Our target today is ADP-ribosylglycohydrolase, from Bacteroidota; the chain shown may be one domain of it.

Target: MTMKGEVPYHLLPFSLNLFAMLGAIIGDIVGSRFEFSAPPKPDFKLFTDDADCSYTDDTICTVAIADAIMNGRGYREALLDWCRRYPNPMGGYGLRFSDWIASDDPQPYGSFGNGSAMRVSPVGWLFHDYHEVLAEAQKSAAPSHNHPEGIKGAQCIATLIYWLRTCRITKDEVEAAVRRNFGYEIPPLRDIYKIGSEGHFDGTCQETVPWAIRCFLESESFEDAIRIAVMADGDTDTKADITGAIAEAFYEVPETLAEQAFEYLPQDMLEILIQFQETMQGEVEE

Starting binder, our first baseline: NKKQRVENLFALLALLEELTEEAEEFKKKQKGDSEDGKKTLRRIRVLLEMVKLMFKRLKRRAKEDGDDDFDDDLEELEEMIDELEEIAEEIMQ

Both the structures and the outcomes here are computed, not measured: a structure prediction model builds each complex, and each effect on binding is read from how that model rates the interface.

## Step 1: V46W and E49I

For our notes, V46W with E49I: predicted to match the baseline, which stays as it was. Both positions are on the binder's helix 2. V46 rests against the target's I274 and Q277, while E49 has no lasting contact. In the variant the binder sits differently: W46 moves to the target's F19, and I49 lies against E259 and F262. The new greasy contacts probably make up for the lost ones, though the shifted pose makes a residue-by-residue comparison loose.

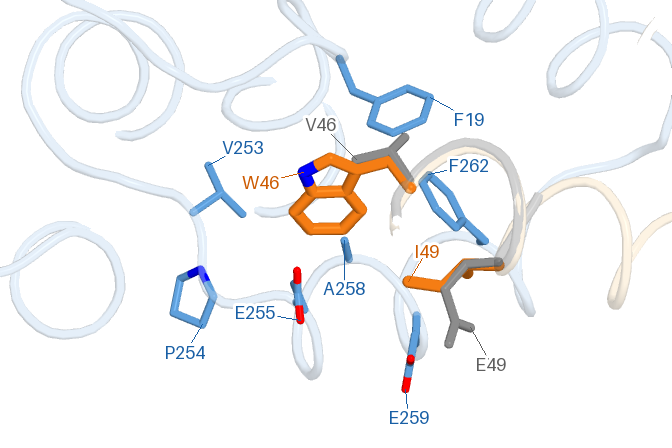
V46W and E49I, old side chains gray and new ones orange, with the old binder laid onto the new pose and target residues including F19, E259 and F262 in blue. Only one of the repeated predictions is pictured each time, with dashes for its possible hydrogen bonds; a bond that most other predictions lack is treated as absent in the text.

## Step 2: K38Y and L47F

Here's the takeaway for K38Y with L47F: predicted binding deteriorates, and by a lot. The baseline stays. On helix 2, K38 touches nothing steadily, while L47 rests on the target's I274. With both substitutions the model can't settle on a placement, so there are no new contacts to trust. Phenylalanine is bulkier than leucine and may crowd that spot, but K38Y came along too, so the blame can't be assigned.

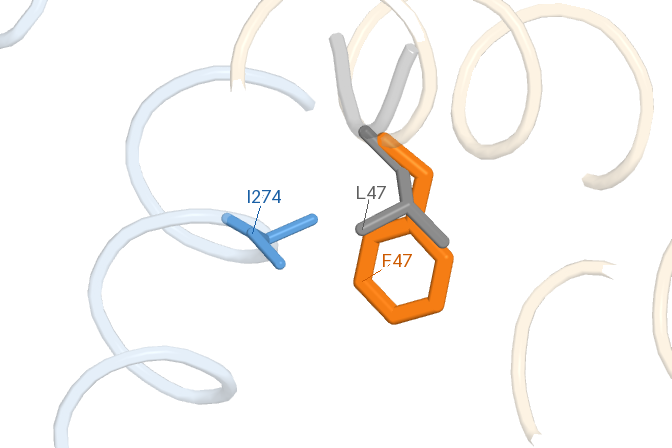
L47F beside the target's I274.

## Step 3: L53T

Against the target, the L53T variant is predicted to perform far worse than the baseline, so we keep what we had. L53, in the middle of helix 2, lies against the target's E255. Threonine is shorter and more polar, so it likely offers less greasy surface here. The model loses its confidence in where the binder docks, and with one substitution made, the drop belongs to this position.

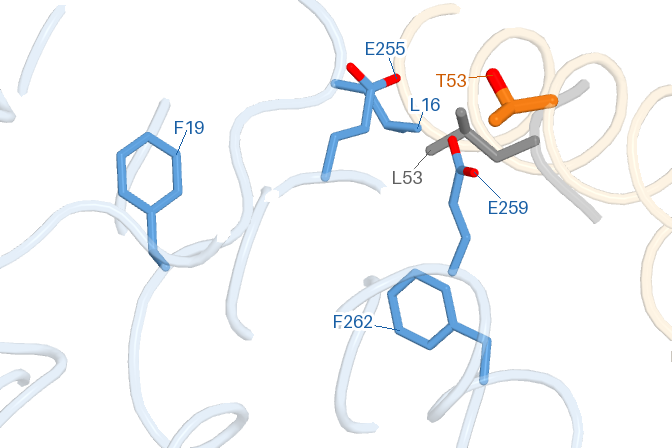
L53T, with target residues including E255, E259 and F262.

## Step 4: L53W and R57Q

The binder bearing L53W and R57Q is predicted to stick to the target far worse than the baseline, which again stands. We've met L53 on E255. One helical turn along, R57 lies over the target's E259, Q260 and E263, hydrogen-bonds to Q260 and forms a salt bridge with E263. Glutamine has no charge, so that salt bridge can't form, and tryptophan is much larger than leucine. Either could hurt; the docking is too uncertain to say which.

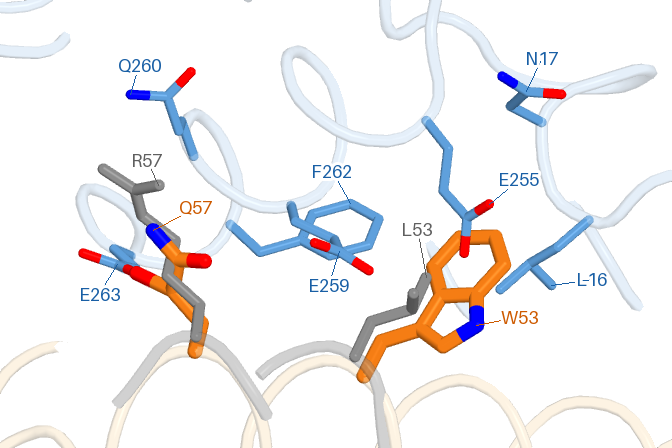
L53W and R57Q, with target residues including E255, E259, Q260 and E263.

## Step 5: L12I and M50Y

Per the model, L12I with M50Y probably impairs recognition of the target, severely. The baseline doesn't move. L12, on helix 1, only grazes the target's Q267, L270 and I274. M50, on helix 2, is far more engaged, resting on F19, F262, L270 and I274. Tyrosine is bulkier and carries a polar hydroxyl, which may suit that greasy pocket less well than methionine. No reliable pose comes back, and the two substitutions aren't separated.

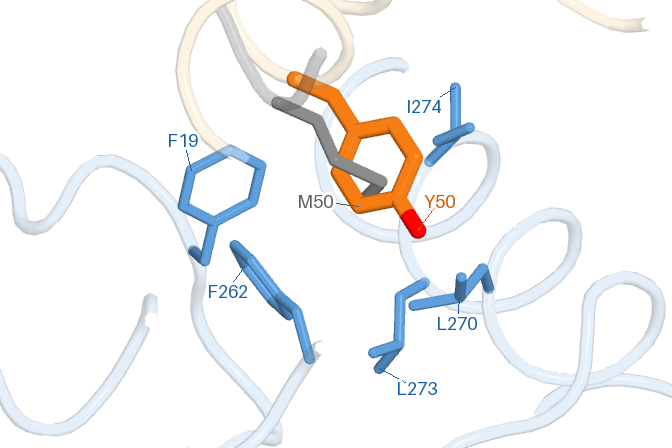
M50Y laid onto the earlier design's pose, with the target's F19, F262, L270, L273 and I274.

## Step 6: K29N

For our notes, K29N: predicted to outperform the baseline, so it's carried forward. Yet residue 29, on helix 1, has no steady contact with the target before or after. What changes is elsewhere: the binder's R42 gains a salt bridge with the target's E278. That may contribute, but the contacts don't show how a distant asparagine would bring it about.

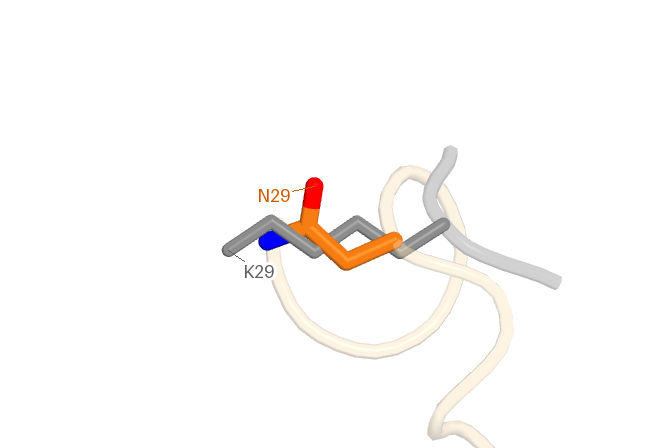
K29N, where no target residue is close enough to be drawn.

## Step 7: M54L

Here's the takeaway for M54L: predicted binding deteriorates sharply, and the K29N design remains the baseline. M54, on helix 2, rests on the target's F262, and so does L54. R57 even gains a hydrogen bond to Q260, while V46 loses its contact with E278. Nothing in that list accounts for so large a drop. We take it as a warning that two greasy side chains of similar size aren't always interchangeable.

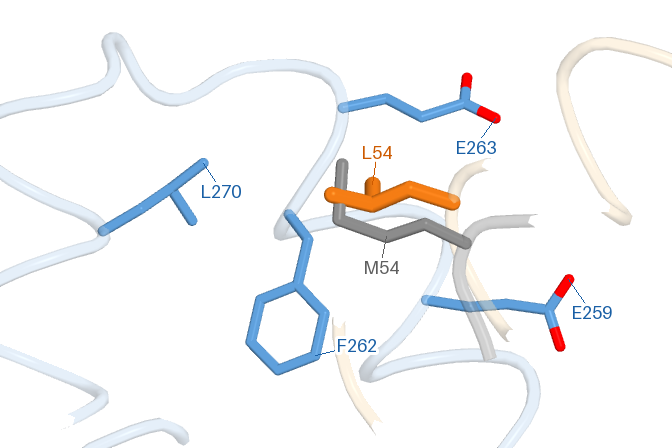
M54L, with the target's E259, F262, E263 and L270.

## Step 8: R42K

Against the target, the R42K variant is predicted to perform far worse than the baseline, and isn't kept. R42, on helix 2, is busy: it lies against the target's E278, Q281, G282 and E285, forms salt bridges with both E278 and E285, and hydrogen-bonds to the backbone of E278. Lysine keeps the positive charge, so charge alone evidently isn't enough. Arginine's larger head group can engage several partners at once, which is probably what's missed. The variant's own pose is too uncertain to read.

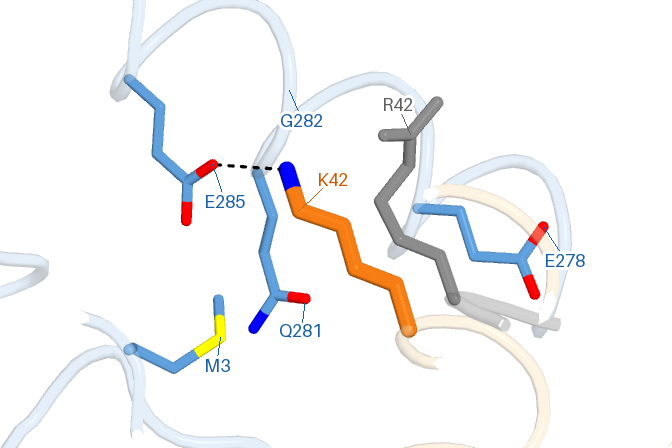
R42K, with target residues including E278, Q281, G282 and E285.

## Step 9: R45E

The binder bearing R45E is predicted to stick to the target far worse than the baseline, so the baseline holds. R45, on helix 2, forms a salt bridge with the target's E285. Glutamate reverses the charge, likely turning attraction into repulsion. The model no longer commits to a docked position.

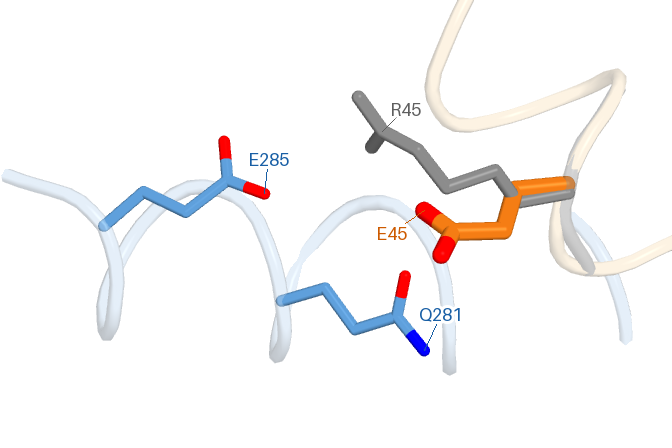
R45E laid onto the earlier design's pose, with the target's Q281 and E285.

## Step 10: N1M and K56R

Per the model, N1M with K56R probably enhances recognition of the target, and the pair becomes the new baseline. Residue 1, in the loop before helix 1, touches nothing steadily either way. On helix 2, K56 has a salt bridge with the target's E255; R56 reaches both E255 and E259. R57 also regains a hydrogen bond to Q260. The second acidic partner is a plausible source of the gain, though N1M isn't tested apart.

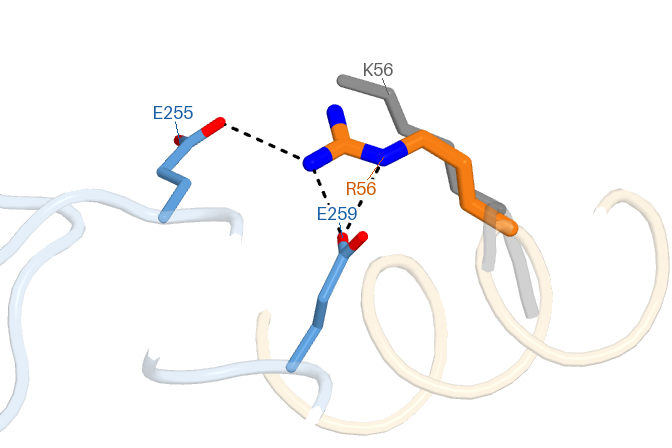
K56R, with the target's E255 and E259.

## Step 11: R57G and L84E

For our notes, R57G with L84E: predicted to outperform the baseline, and carried forward. This one is surprising. R57 gives up its salt bridge with the target's E263 and its hydrogen bond to Q260, and G57 merely skims E259 and E263. L84, on helix 3, has no steady contact, nor does E84. Meanwhile Q4 now rests on E263 and Y264, and N8 hydrogen-bonds to the backbone of F262, while R5, L15 and K39 each lose a contact. The gain may come from that rearrangement, but the contacts don't settle it.

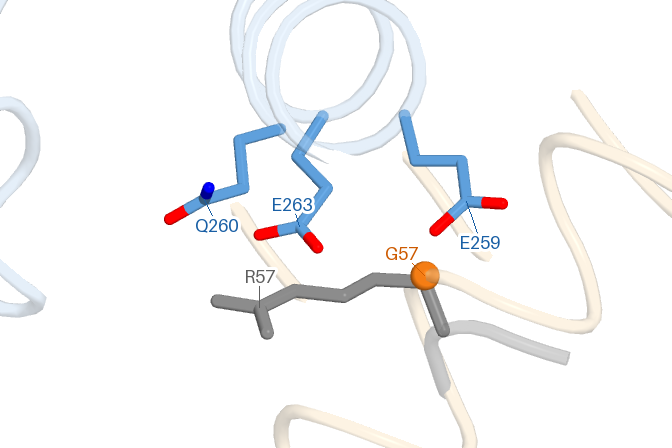
R57G, with the target's E259, Q260 and E263.

## Step 12: E49Q

Here's the takeaway for E49Q: predicted binding holds steady, and the baseline is unchanged. E49 rests on the target's F14. Q49 hydrogen-bonds to F14's backbone and to Q277, and touches F19, while Q4 loses its contact with E263. Gains and losses probably cancel.

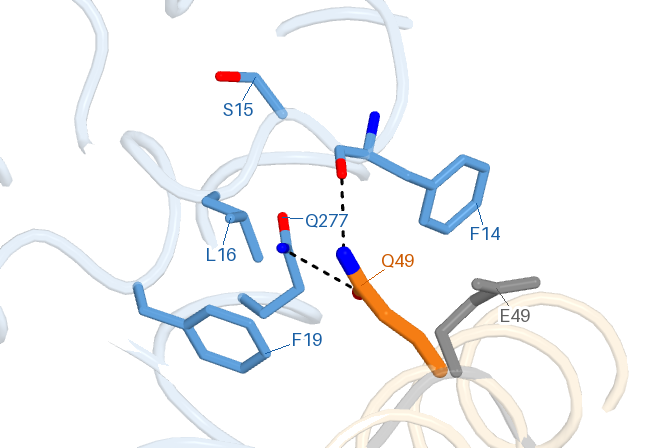
E49Q, with target residues including F14, F19 and Q277.

## Step 13: V46A

Against the target, the V46A variant is predicted to perform on par with the baseline, which stays. V46 touches the target's I274, Q277 and E278; the smaller A46 keeps the first two. Q4 and N8 lose their contacts, but R42, R45 and E49 each gain one. This position seems to tolerate a change of size.

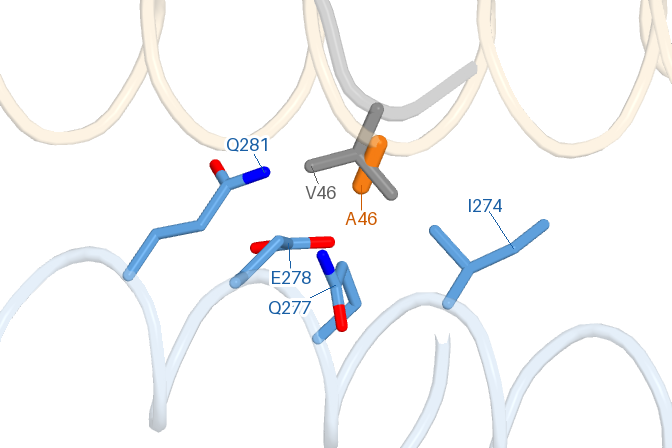
V46A, with the target's I274, Q277, E278 and Q281.

## Step 14: A14G, L15A, R60A and E64K

The binder bearing A14G, L15A, R60A and E64K is predicted to stick to the target far worse than the baseline, and is dropped. On helix 1, A14 barely reached Q267, and L15 loses its contact with I274. On helix 2, R60 loses its salt bridge with E259. K64 gains one with the target's D49, but sits near the target's K45, a like charge. Losing both a greasy contact and a salt bridge probably hurts, though four substitutions together can't be ranked.

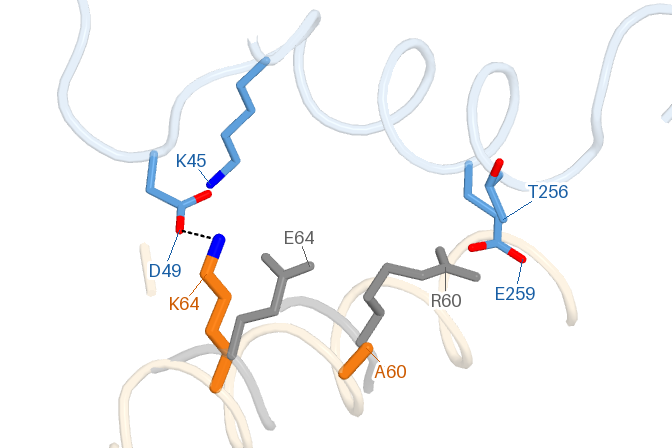
R60A and E64K, with the target's K45, D49, T256 and E259.

## Step 15: R5M, L47A, E49Q and D65A

Per the model, R5M, L47A, E49Q and D65A together probably enhance recognition of the target, and they're all carried forward. On helix 1, R5 trades a salt bridge with the target's D49 for M5's contact with E263. On helix 2, A47 stays on I274, Q49 only brushes L18, and D65A removes a negative charge close to D49. M1 now reaches E263 and Y264, replacing Q4. Easing the repulsion at D49 may help. E49Q made no difference alone in step 12, so the gain probably needs the others.

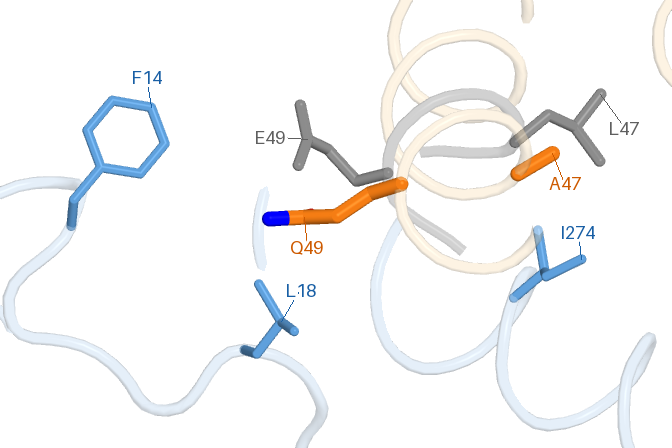
L47A and E49Q, with the target's F14, L18 and I274.

## Step 16: A11G and L53T

For our notes, A11G with L53T: predicted to underperform the baseline, which therefore stays. On helix 1, A11 rests on the target's Q267; G11 hydrogen-bonds to it through its backbone instead. L53 touches E255 and F262, and T53 touches E259 and F262. As in step 3, the shorter, more polar threonine probably fits less well, though A11G may share the blame.

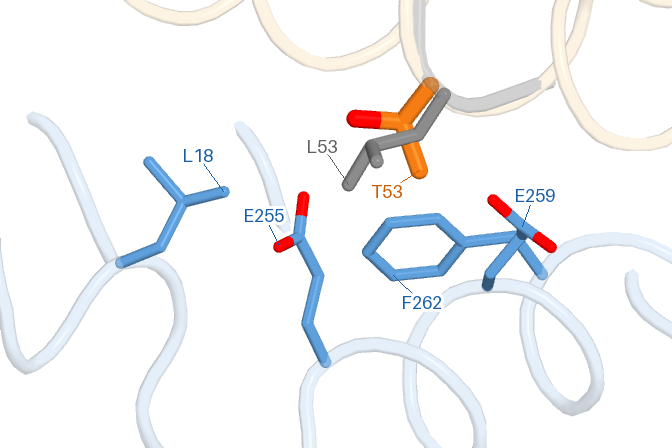
L53T, with the target's L18, E255, E259 and F262.

## Where we end up

That was the last step. The best design is the one from step 15, predicted to be far better than the start.

Final binder: MKKQMVENLFALLALLEELTEEAEEFKKNQKGDSEDGKKTLRRIRVALQMVKLMFRGLKRRAKEAGDDDFDDDLEELEEMIDEEEEIAEEIMQ

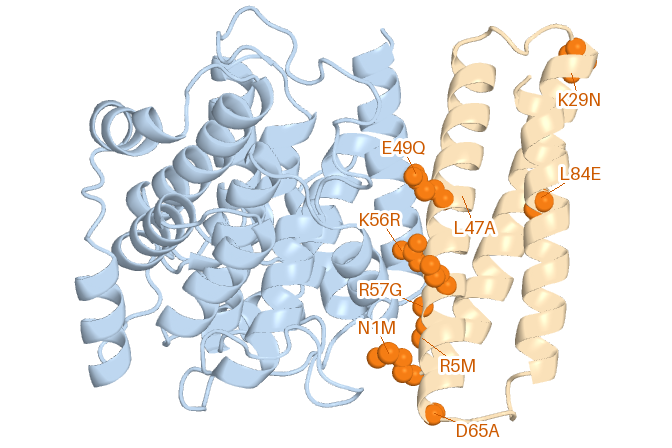
The whole final complex, target pale blue and binder pale orange, with side chains that differ from the start as orange spheres.

So what do the predictions favor against this target? Helix 2 carries most of the interface. Its greasy stretch faces the target's F19, F262, L270 and I274. Keep methionine at 50 and 54: M54L failed alone, M50Y only alongside L12I. Keep leucine at 53, where threonine did worse both times and tryptophan failed in a pair. At 47, alanine is accepted within a winning set, while phenylalanine came with a failure, so lean small. Position 46 is forgiving.

Around that stretch the target is acidic, and it wants positive charge: arginine at 42, where lysine won't do, and at 45, where glutamate fails. Arginine at 56 looks helpful and R60 looks worth keeping, though neither was tested alone. Don't assume every arginine is needed, since R57G sits in a winning pair. Avoid adding negative charge opposite E285, and be wary of it near D49.

Finally, K29N improved the prediction without touching the target, so contacts alone don't tell the whole story.